The target is NAD(P)H-dependent oxidoreductase subunit E from Planctomycetota, possibly a single domain of it.

Target sequence: MARTLSDKARKEAEAMVKRFPHKDGALLNVFRIVERDMGYLDEDAVKISAEICGMPPAKAWGVFTFYTTFKTKNDGKYRMWVCSTLPCALSGSEQLYDHLKETLDCNEHGTTKDGLITLKKAECLGACGTAPCLQLEDDYYENLTRDKVDQLVTELKRGVARPAGYTQDP

Starting minibinder sequence: SERRRLKRRLKRILRRILKLVKEGDLKRANRALKRFAEFVRKSGFFSRDGRRYAREFYRNVKKGRLMPSILEMAIEAILFNF

Folding the sequences together gives this model.
């Protein structure tokens, strides 16, 4: 069965489109609204987003696949990106990633069995001076140690969506 | 205001990156990208979505994923969310 967007989220997305000079400029913001409402983006979600933005579904799909920021059905509730740039690797981020990989029993997509966490690698914007670092959804955690990442995981398992210690701005 | 001044500066930085990408001047595009990264790190005016789009824009340009129409869409989203 096709997944659907709630009436509340559809109205929010339609209002968002009106705030852009061109309908198709709103696509990324509409994707965020749809992702929040439907949980993740897939073919149904992208088609709905394209309809709201007045663009062909193929164009919206191309944008969706070009970006890595949007959740897919394979992503858990919390996506955790460990920095993989060379300065971070020299500061111990590879060992931190390996520790997480060993302690999180992840499937082939990096997602834990309970669907809570998806472990990923990524280059971090502006975080090299505070390595090792990771990004948990939209929050940065800097100067990490094994104990600090274990605490992050523990707090996530207890239902704390934004564990303490994040740096939102440099 | 400080936010409006910084938003105009952000717009100039992003427009310059796009221009340099279209011209194939990767050396200058990388320099402008470093300025962009510093701006994103230091500025507190980004919403959470705006910061997410800024990070993705940076990563795409850095990796050489240089589809101008998609980068233009990202710039609109970044500026909207500042």
């Amino acid at each position: 069965m096709a997944r659907t967007l709630s009436d509340k989220a559809r109205k929010e997305a339609e209002a968002m489109v009106k705030r852009f000079p061109h309908k198709d400029g709103a696509l990324l913001n509409v994707f965020r609204i749809v992702e929040r409402d439907m949980g993740y983006l897939d073919e149904d979600a992208v088609k709905i987003s394209a309809e709201i933005c007045g663009m062909p579904p193929a164009k919206a799909w191309g944008v969706f696949t070009f970006y890595t920021t949007f959740k897919t059905k394979n992503d858990g509730k919390y996506r955790m990106w460990v920095c993989s740039t060379l300065p971070c690797a020299l500061s111990g981020s590879e060992q931190l990633y390996d520790h997480l990989k060993e302690t999180l029993d992840c499937n082939e997509h990096g997602t834990t069995k309970d669907g809570l966490i998806t472990l990923k690698k990524a280059e971090c914007l502006g975080a090299c001076g505070t390595a090792p670092c990771l990004q948990l959804e939209d929050d940065y955690y800097e100067n990490l140690t094994r104990d600090k990442v274990d605490q992050l995981v523990t707090e996530l398992k207890r239902g704390v969506a934004r564990p303490a210690g994040y740096t939102q701005d440099p | 205001s400080e936010r409006r001044r910084l938003k105009r500066r952000l717009k100039r930085i992003l427009r310059r990156i796009l221009k340099l990408v279209k011209e194939g001047d990767l050396k200058r595009a990388n320099r402008a990208l470093k300025r962009f990264a510093e701006f994103v790190r230091k500025s507190g005016f980004f919403s959470r979505d705006g910061r997410r789009y800024a990070r993705e824009f940076y990563r795409n340009v850095k990796k050489g994923r240089l589809m101008p129409s998609i980068l233009e869409m990202a710039i609109e989203a970044i500026l909207f969310n500042f």

All structures and outcomes here are computational predictions, and none has been confirmed by experiment.

Round 1 makes the edits N60->W and M73->L in the starting binder, which serves as the reference until a variant improves on it. N60, in binder helix 3, rests against target F66, while M73, in helix 4, touches target L27, L28 and V63. Predicted affinity falls, and the reference stays. The variant has no reliable placement on the target, so its contacts cannot be read. Tryptophan may be too bulky beside F66, or leucine may fit less well than the flexible methionine, but the effects cannot be separated.

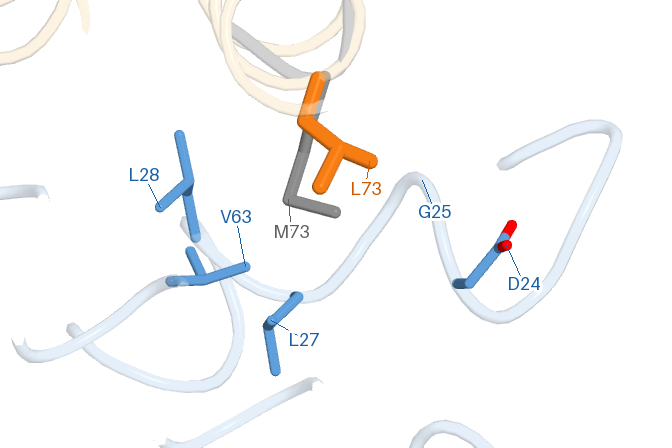
M73->L near target L27, L28 and V63, with the old side chain in gray, the new one in orange and target residues in blue. Throughout, dashed lines are the polar contacts of just the one model drawn; the discussion ignores those that don't recur across predictions.

Round 2 pairs G44->I with I70->V. Binder G44 lies in a loop with no consistent target contact. I70, in helix 4, lies against target F66 and Y67 and hydrogen-bonds to Y67 through its backbone. Predicted affinity is essentially unchanged, and neither edit is kept. I44 stays clear of the target, and V70 touches both aromatic rings but loses the hydrogen bond. Nearby salt bridges also rearrange. A slightly smaller hydrophobic side chain appears adequate at position 70.

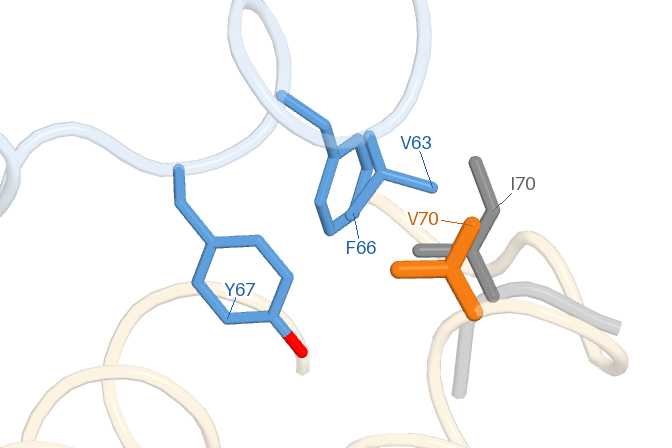
I70->V beside target V63, F66 and Y67.

In round 3 the edit is F80->V, near the end of binder helix 4, where the phenylalanine touches target M16, R19, F20 and N29. The variant outperforms the reference in silico by a wide margin and replaces it. V80 retains R19 and F20 as neighbours, and its backbone now hydrogen-bonds to R19. Farther away, binder R48 and D49 gain salt bridges to target D139 and R36, while the hydrogen bonds from binder E56 to target T68 and from binder I70 to target Y67 disappear. Such scattered changes suggest that the smaller side chain lets the whole binder settle into a better position.

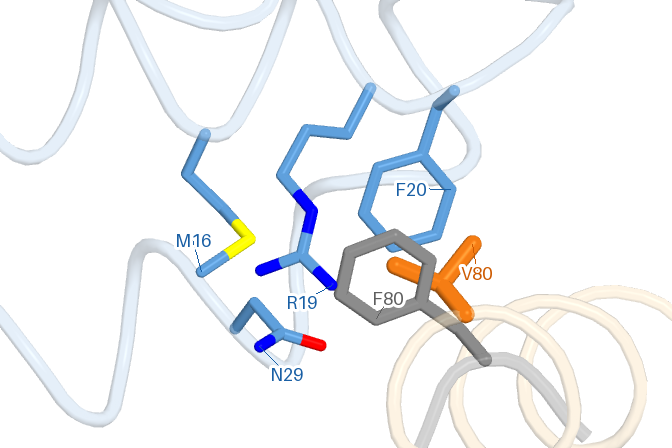
F80->V among target M16, R19, F20 and N29.

Round 4 combines E56->A and M67->L. E56, in binder helix 3, now contacts target Y67 and hydrogen-bonds to T69, whereas the binder's loop residue M67 only grazes target F66. These edits are expected to hurt severely and are discarded. No dependable complex emerges. Alanine can neither reach as far as glutamate nor accept a side-chain hydrogen bond, making E56->A the more obvious suspect, although M67->L may contribute.

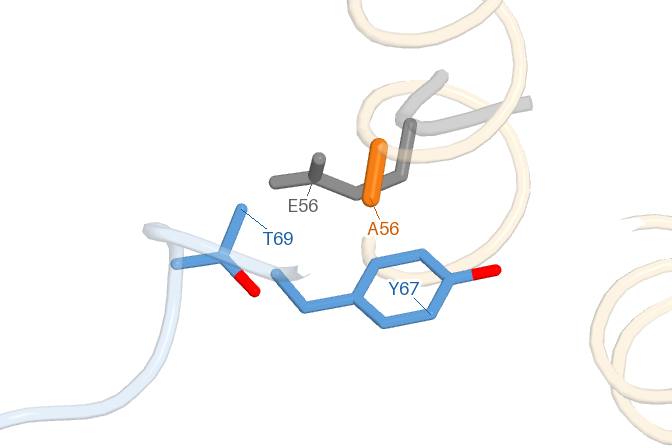
E56->A next to target Y67 and T69.

Round 5 tests R65->A in the loop between binder helices 3 and 4. The arginine lies against target F66 and hydrogen-bonds to its backbone. The variant underperforms in silico, so arginine stays. A65 still touches F66, but the hydrogen bond is gone, as is a contact between binder K63 and target E123. The position probably benefits from a long side chain that can donate a hydrogen bond to the backbone carbonyl.

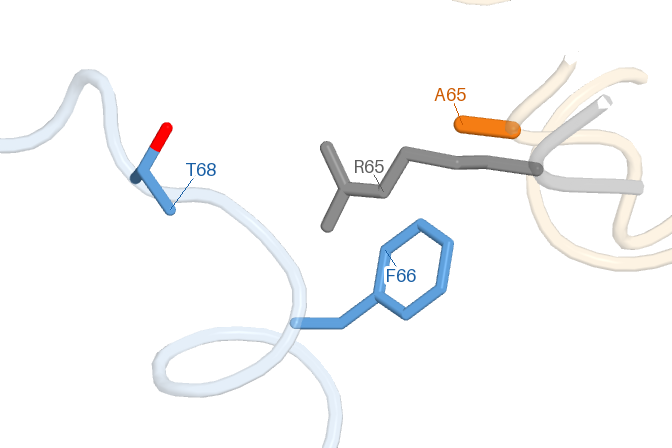
R65->A near target F66 and T68.

Round 6 introduces R41->Y in binder helix 2, where the arginine only brushes target D169 and P170. Predicted affinity holds about level, and the reference is retained. Y41 touches target A127, and binder V40 and I70 pick up contacts with target L125 and V63. Binder R55, however, loses its hydrogen bond to the backbone of target D138. Gains and losses may cancel, and this peripheral position does not seem to need its charge.

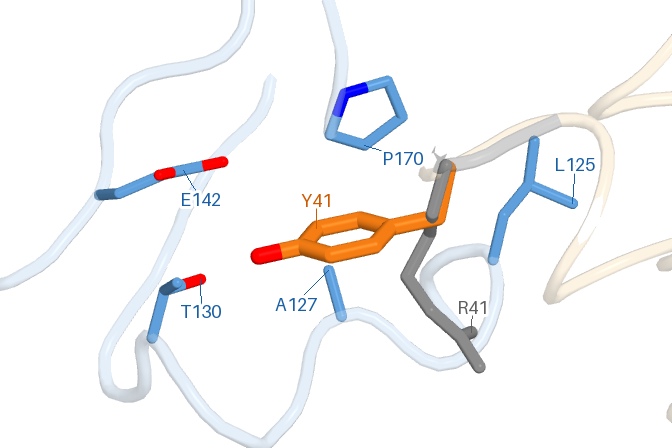
R41->Y with target L125, A127 and P170, the old binder laid onto the new pose.

Round 7 alters helix 3 with R55->F and N60->H. Binder R55 touches target Y140 and holds D138 through both a salt bridge and a hydrogen bond to its backbone, and binder N60 sits against target F66. Predicted affinity falls, and both edits are dropped. F55 lies against target T69, E123 and L125, while H60 touches F66 and Y67. The links from position 55 to D138 vanish, along with the salt bridge from binder R48 to the same aspartate. The new ring contacts may be poor compensation at this acidic patch, though the histidine's share is unknown.

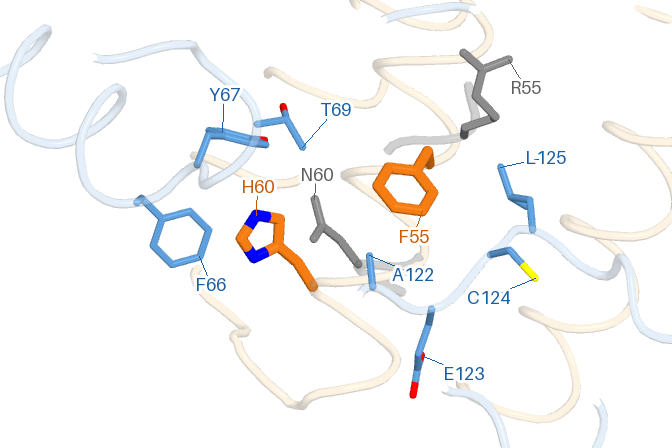
R55->F and N60->H with target F66, Y67, T69, E123 and L125.

The edit in round 8 is A77->R, at a helix 4 position where the binder's alanine meets target L28. Predicted affinity falls steeply, and alanine is retained. The variant cannot be positioned with any certainty. A methyl group suits close approach to a leucine, whereas a long, charged side chain would probably crowd the site and have trouble reaching water.

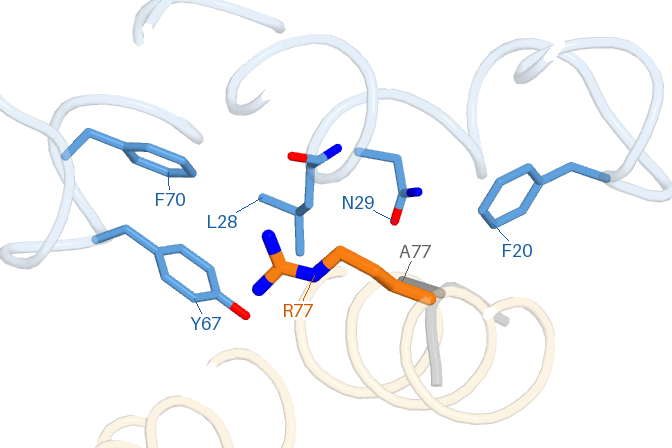
A77->R among target F20, L28, N29, Y67 and F70.

Round 9 applies R65->K and M73->I. Binder R65 still touches target F66 and hydrogen-bonds to its backbone, and binder M73 contacts target L27, L28 and V63. Together the edits are expected to help, and the variant becomes the reference. K65 preserves both interactions with F66, in keeping with the idea that a long donor suits this loop. I73 touches only L28, while binder I70 gains target V63 and binder Y53 gains a hydrogen bond to target N29. Salt bridges from binder R48 to target D138 and from binder D49 to target R36 are lost. The compact isoleucine may let its neighbours seat better, but neither edit can be credited alone, and the leucine of round 1 was also part of a pair.

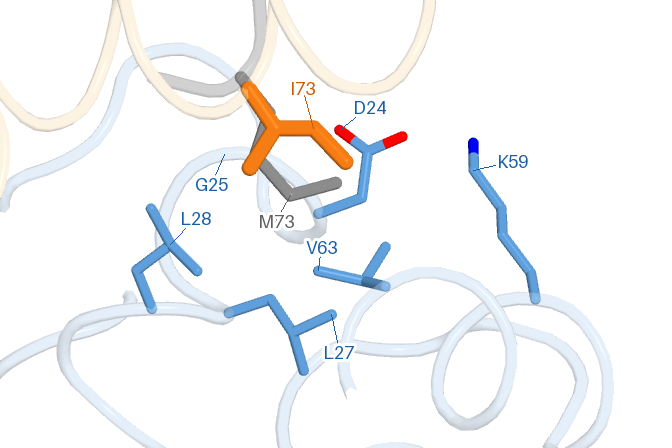
M73->I near target L27, L28 and V63.

Round 10 brings together R55->Y and E76->K. Binder R55 touches target L125 and Y140 and hydrogen-bonds to the backbone of D138. E76, in binder helix 4, nestles against target F20, P21 and G25 and hydrogen-bonds to both the backbone and the side chain of H22. The variant badly underperforms in silico and is set aside. Y55 contacts L125, Q135 and Y140 but loses the bond to D138. K76 keeps G25 and forms a salt bridge with target D24, giving up F20, P21 and H22. The new ion pair apparently cannot offset the lost hydrogen bonds, although which edit costs more is unresolved.

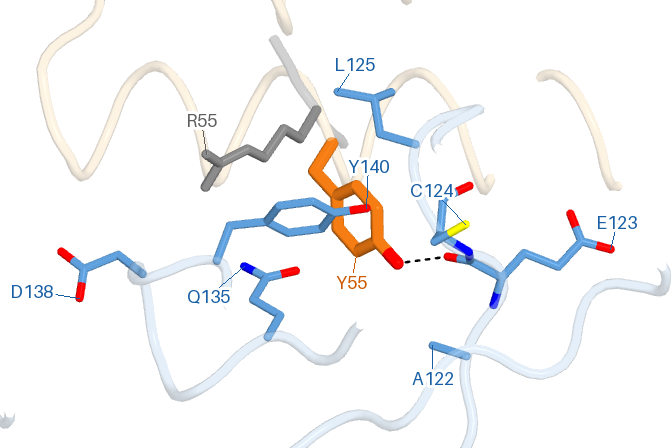
R55->Y with target L125, Q135, D138 and Y140.

Round 11 tries S47->I in the loop leading into binder helix 3, where the serine makes no lasting contact with the target. The edit is expected to hurt a great deal and is not adopted. The binding mode becomes uncertain, and target contacts offer no explanation. A serine just before a helix often caps it by hydrogen-bonding to the exposed backbone, which isoleucine cannot do, so the cause may lie within the binder.

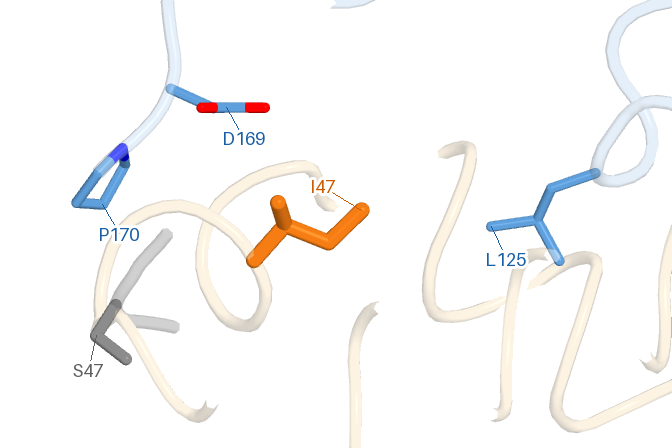
S47->I near target L125, D169 and P170, the variant laid onto the reference pose.

Round 12 places a different residue at the same non-contacting binder position, with S47->W. Predicted affinity again falls sharply, so serine remains. This variant also lacks a trustworthy placement. That both a branched and an aromatic hydrophobe fare poorly suggests a need for a small polar residue, perhaps to shape the start of helix 3, whose R48 and D49 face charged target residues.

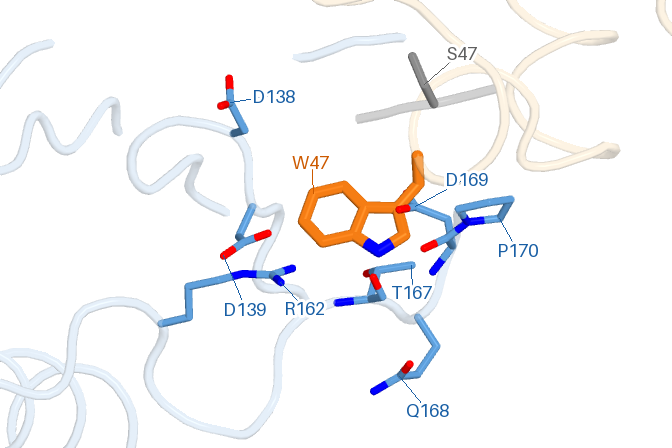
S47->W near target D138, D139, D169 and P170, the variant laid onto the reference pose.

Round 13 couples K65->E with E76->N. Binder K65 touches target F66 and hydrogen-bonds to its backbone, while binder E76 bonds to target H22 amid F20, P21 and G25. The pair falls far below the reference in predicted affinity and is rejected. No well-defined complex is obtained. Glutamate cannot ordinarily donate a hydrogen bond to a backbone carbonyl, and asparagine is shorter than the glutamate it replaces and uncharged. Either edit could therefore remove an anchor.

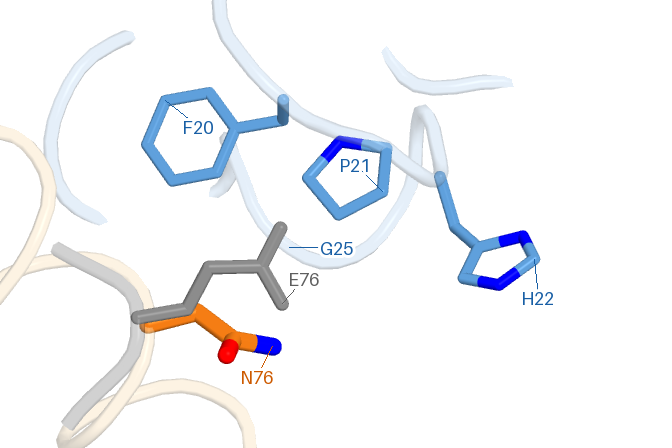
E76->N beside target F20, P21, H22 and G25.

The edits in round 14 are F46->V and D49->Y. The binder's loop residue F46 has no regular target partner. D49, early in helix 3, forms a salt bridge with target R32 while lying near the like-charged target D138. A large penalty is expected, and the reference stands. V46 remains out of contact, and Y49 leans on R32 without the charge pairing. Binder K65 also loses its hydrogen bond to target F66, and binder R52 and E76 slip off target R32 and P21. The missing salt bridge is a plausible cause, but shrinking F46 could also disturb the binder's own fold.

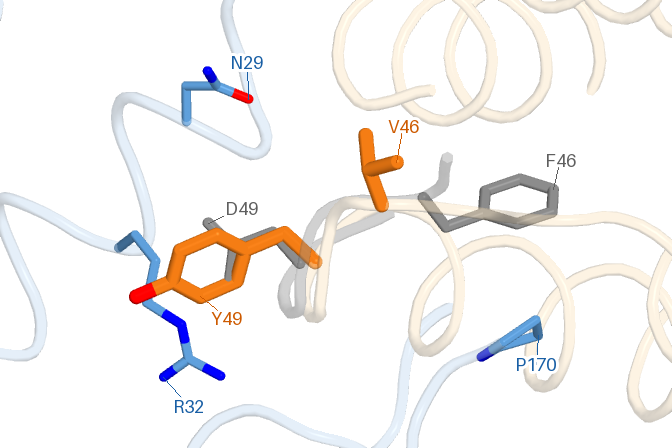
D49->Y and F46->V with target N29, R32 and P170.

Round 15 joins E56->R and N60->V in helix 3. Binder E56 touches target Y67 and hydrogen-bonds to T69, and binder N60 adjoins target F66. In silico the variant underperforms heavily, and it is not carried forward. Its position on the target is unresolved. Arginine reverses the charge at 56 on a helix already rich in positive residues, and valine is a poor helix former. With round 4, this hints that glutamate matters at 56, although neither round isolates it.

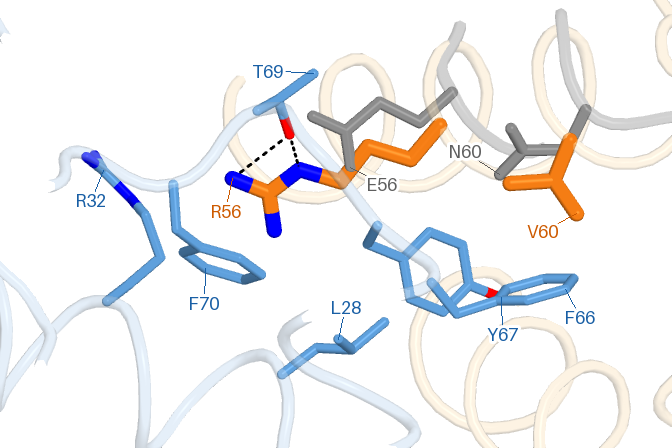
E56->R and N60->V with target R32, F66, Y67 and T69.

Round 16 makes R41->M and R51->E. Binder R41 now just skims target G126, and R51, in binder helix 3, forms a salt bridge with target D169. Predicted affinity falls, leaving the reference in place. M41 reaches target L125, but E51 has no stable partner, and binder R48 and I70 lose contact with target D138 and Y67. Since position 41 tolerated tyrosine, charge reversal near D169 is the likelier cause, though it is not tested alone.

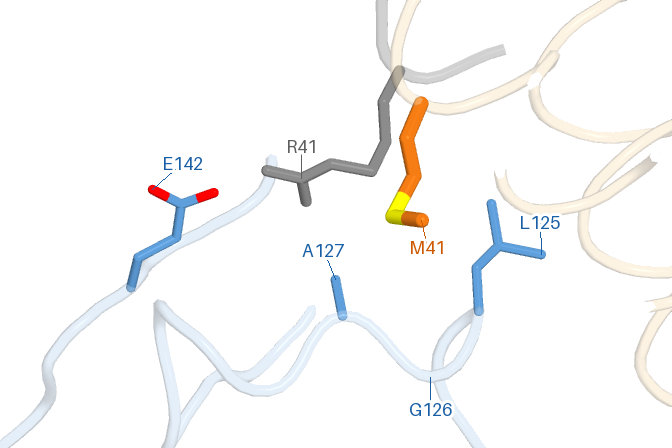
R41->M near target L125, G126 and A127.

Round 17 combines A29->L and Y53->F. A29, in binder helix 2, does not engage the target. Y53, in binder helix 3, lies against target L28, N29 and R32 and hydrogen-bonds to the backbones of L28 and N29 and to the N29 side chain. Predicted affinity rises, and both edits enter the reference. Binder L29 also stays off the target, while F53 keeps the same neighbours without the hydrogen bonds. Binder R48 regains its salt bridge to target D138, and binder D49 and R59 add close contacts with target R32 and E123. The ring thus seems more important than its hydroxyl. Leucine might also steady the binder's fold, so the gain belongs to the pair.

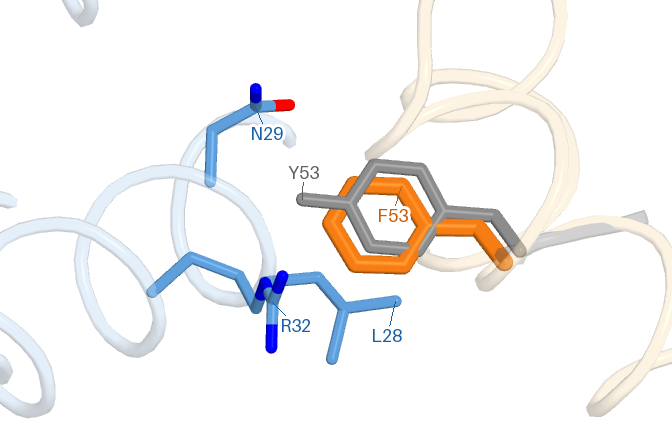
Y53->F against target L28, N29 and R32.

This variant is the best design overall. It carries A29->L, Y53->F, R65->K, M73->I and F80->V, has a confidently modelled interface, and far outperforms the starting binder in silico.

Final sequence: SERRRLKRRLKRILRRILKLVKEGDLKRLNRALKRFAEFVRKSGFFSRDGRRFAREFYRNVKKGKLMPSILEIAIEAILVNF

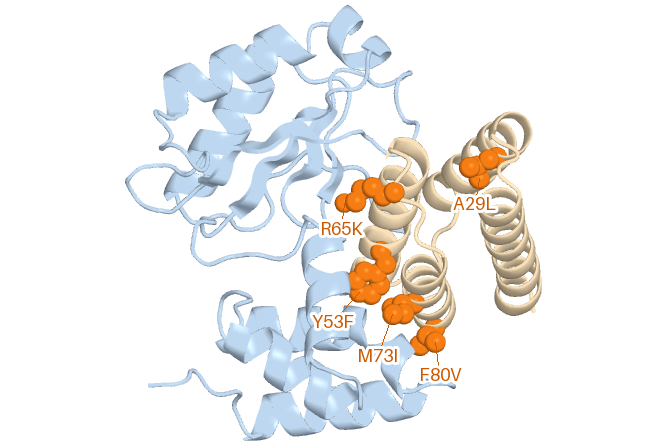
The final complex, with the target in pale blue, the binder in pale orange and side chains that differ from the start as orange spheres.

The predictions favor a binder that covers this target's hydrophobic patches with modestly sized side chains from helix 4. Binder I70 lies on target V63, F66 and Y67, A77 on L28, and V80 on R19 and F20, with F53 from helix 3 adding a ring against L28, N29 and R32. Size has the clearest single-edit evidence: valine is much preferred to phenylalanine at 80, and alanine to arginine at 77.

Around these patches, the predictions favor matched polar partners. Binder R48, R52 and R55 face the target's acidic E137, D138 and D139 region, binder D49 pairs with target R32, and binder E76 bonds to target H22. A long donor, lysine or arginine, suits position 65 at the backbone of target F66, and E56 stays beside target Y67 and T69. Binder positions 41, 44 and 70 appear to allow some variation. The predictions disfavor large hydrophobes in place of binder S47, even though it lies off the interface, and truncation of the donor at 65. With less certainty, because the edits came in pairs, they also disfavor aromatics at 49 and 55, replacing N60, and reversing the charge at 51, 56, 65 or 76.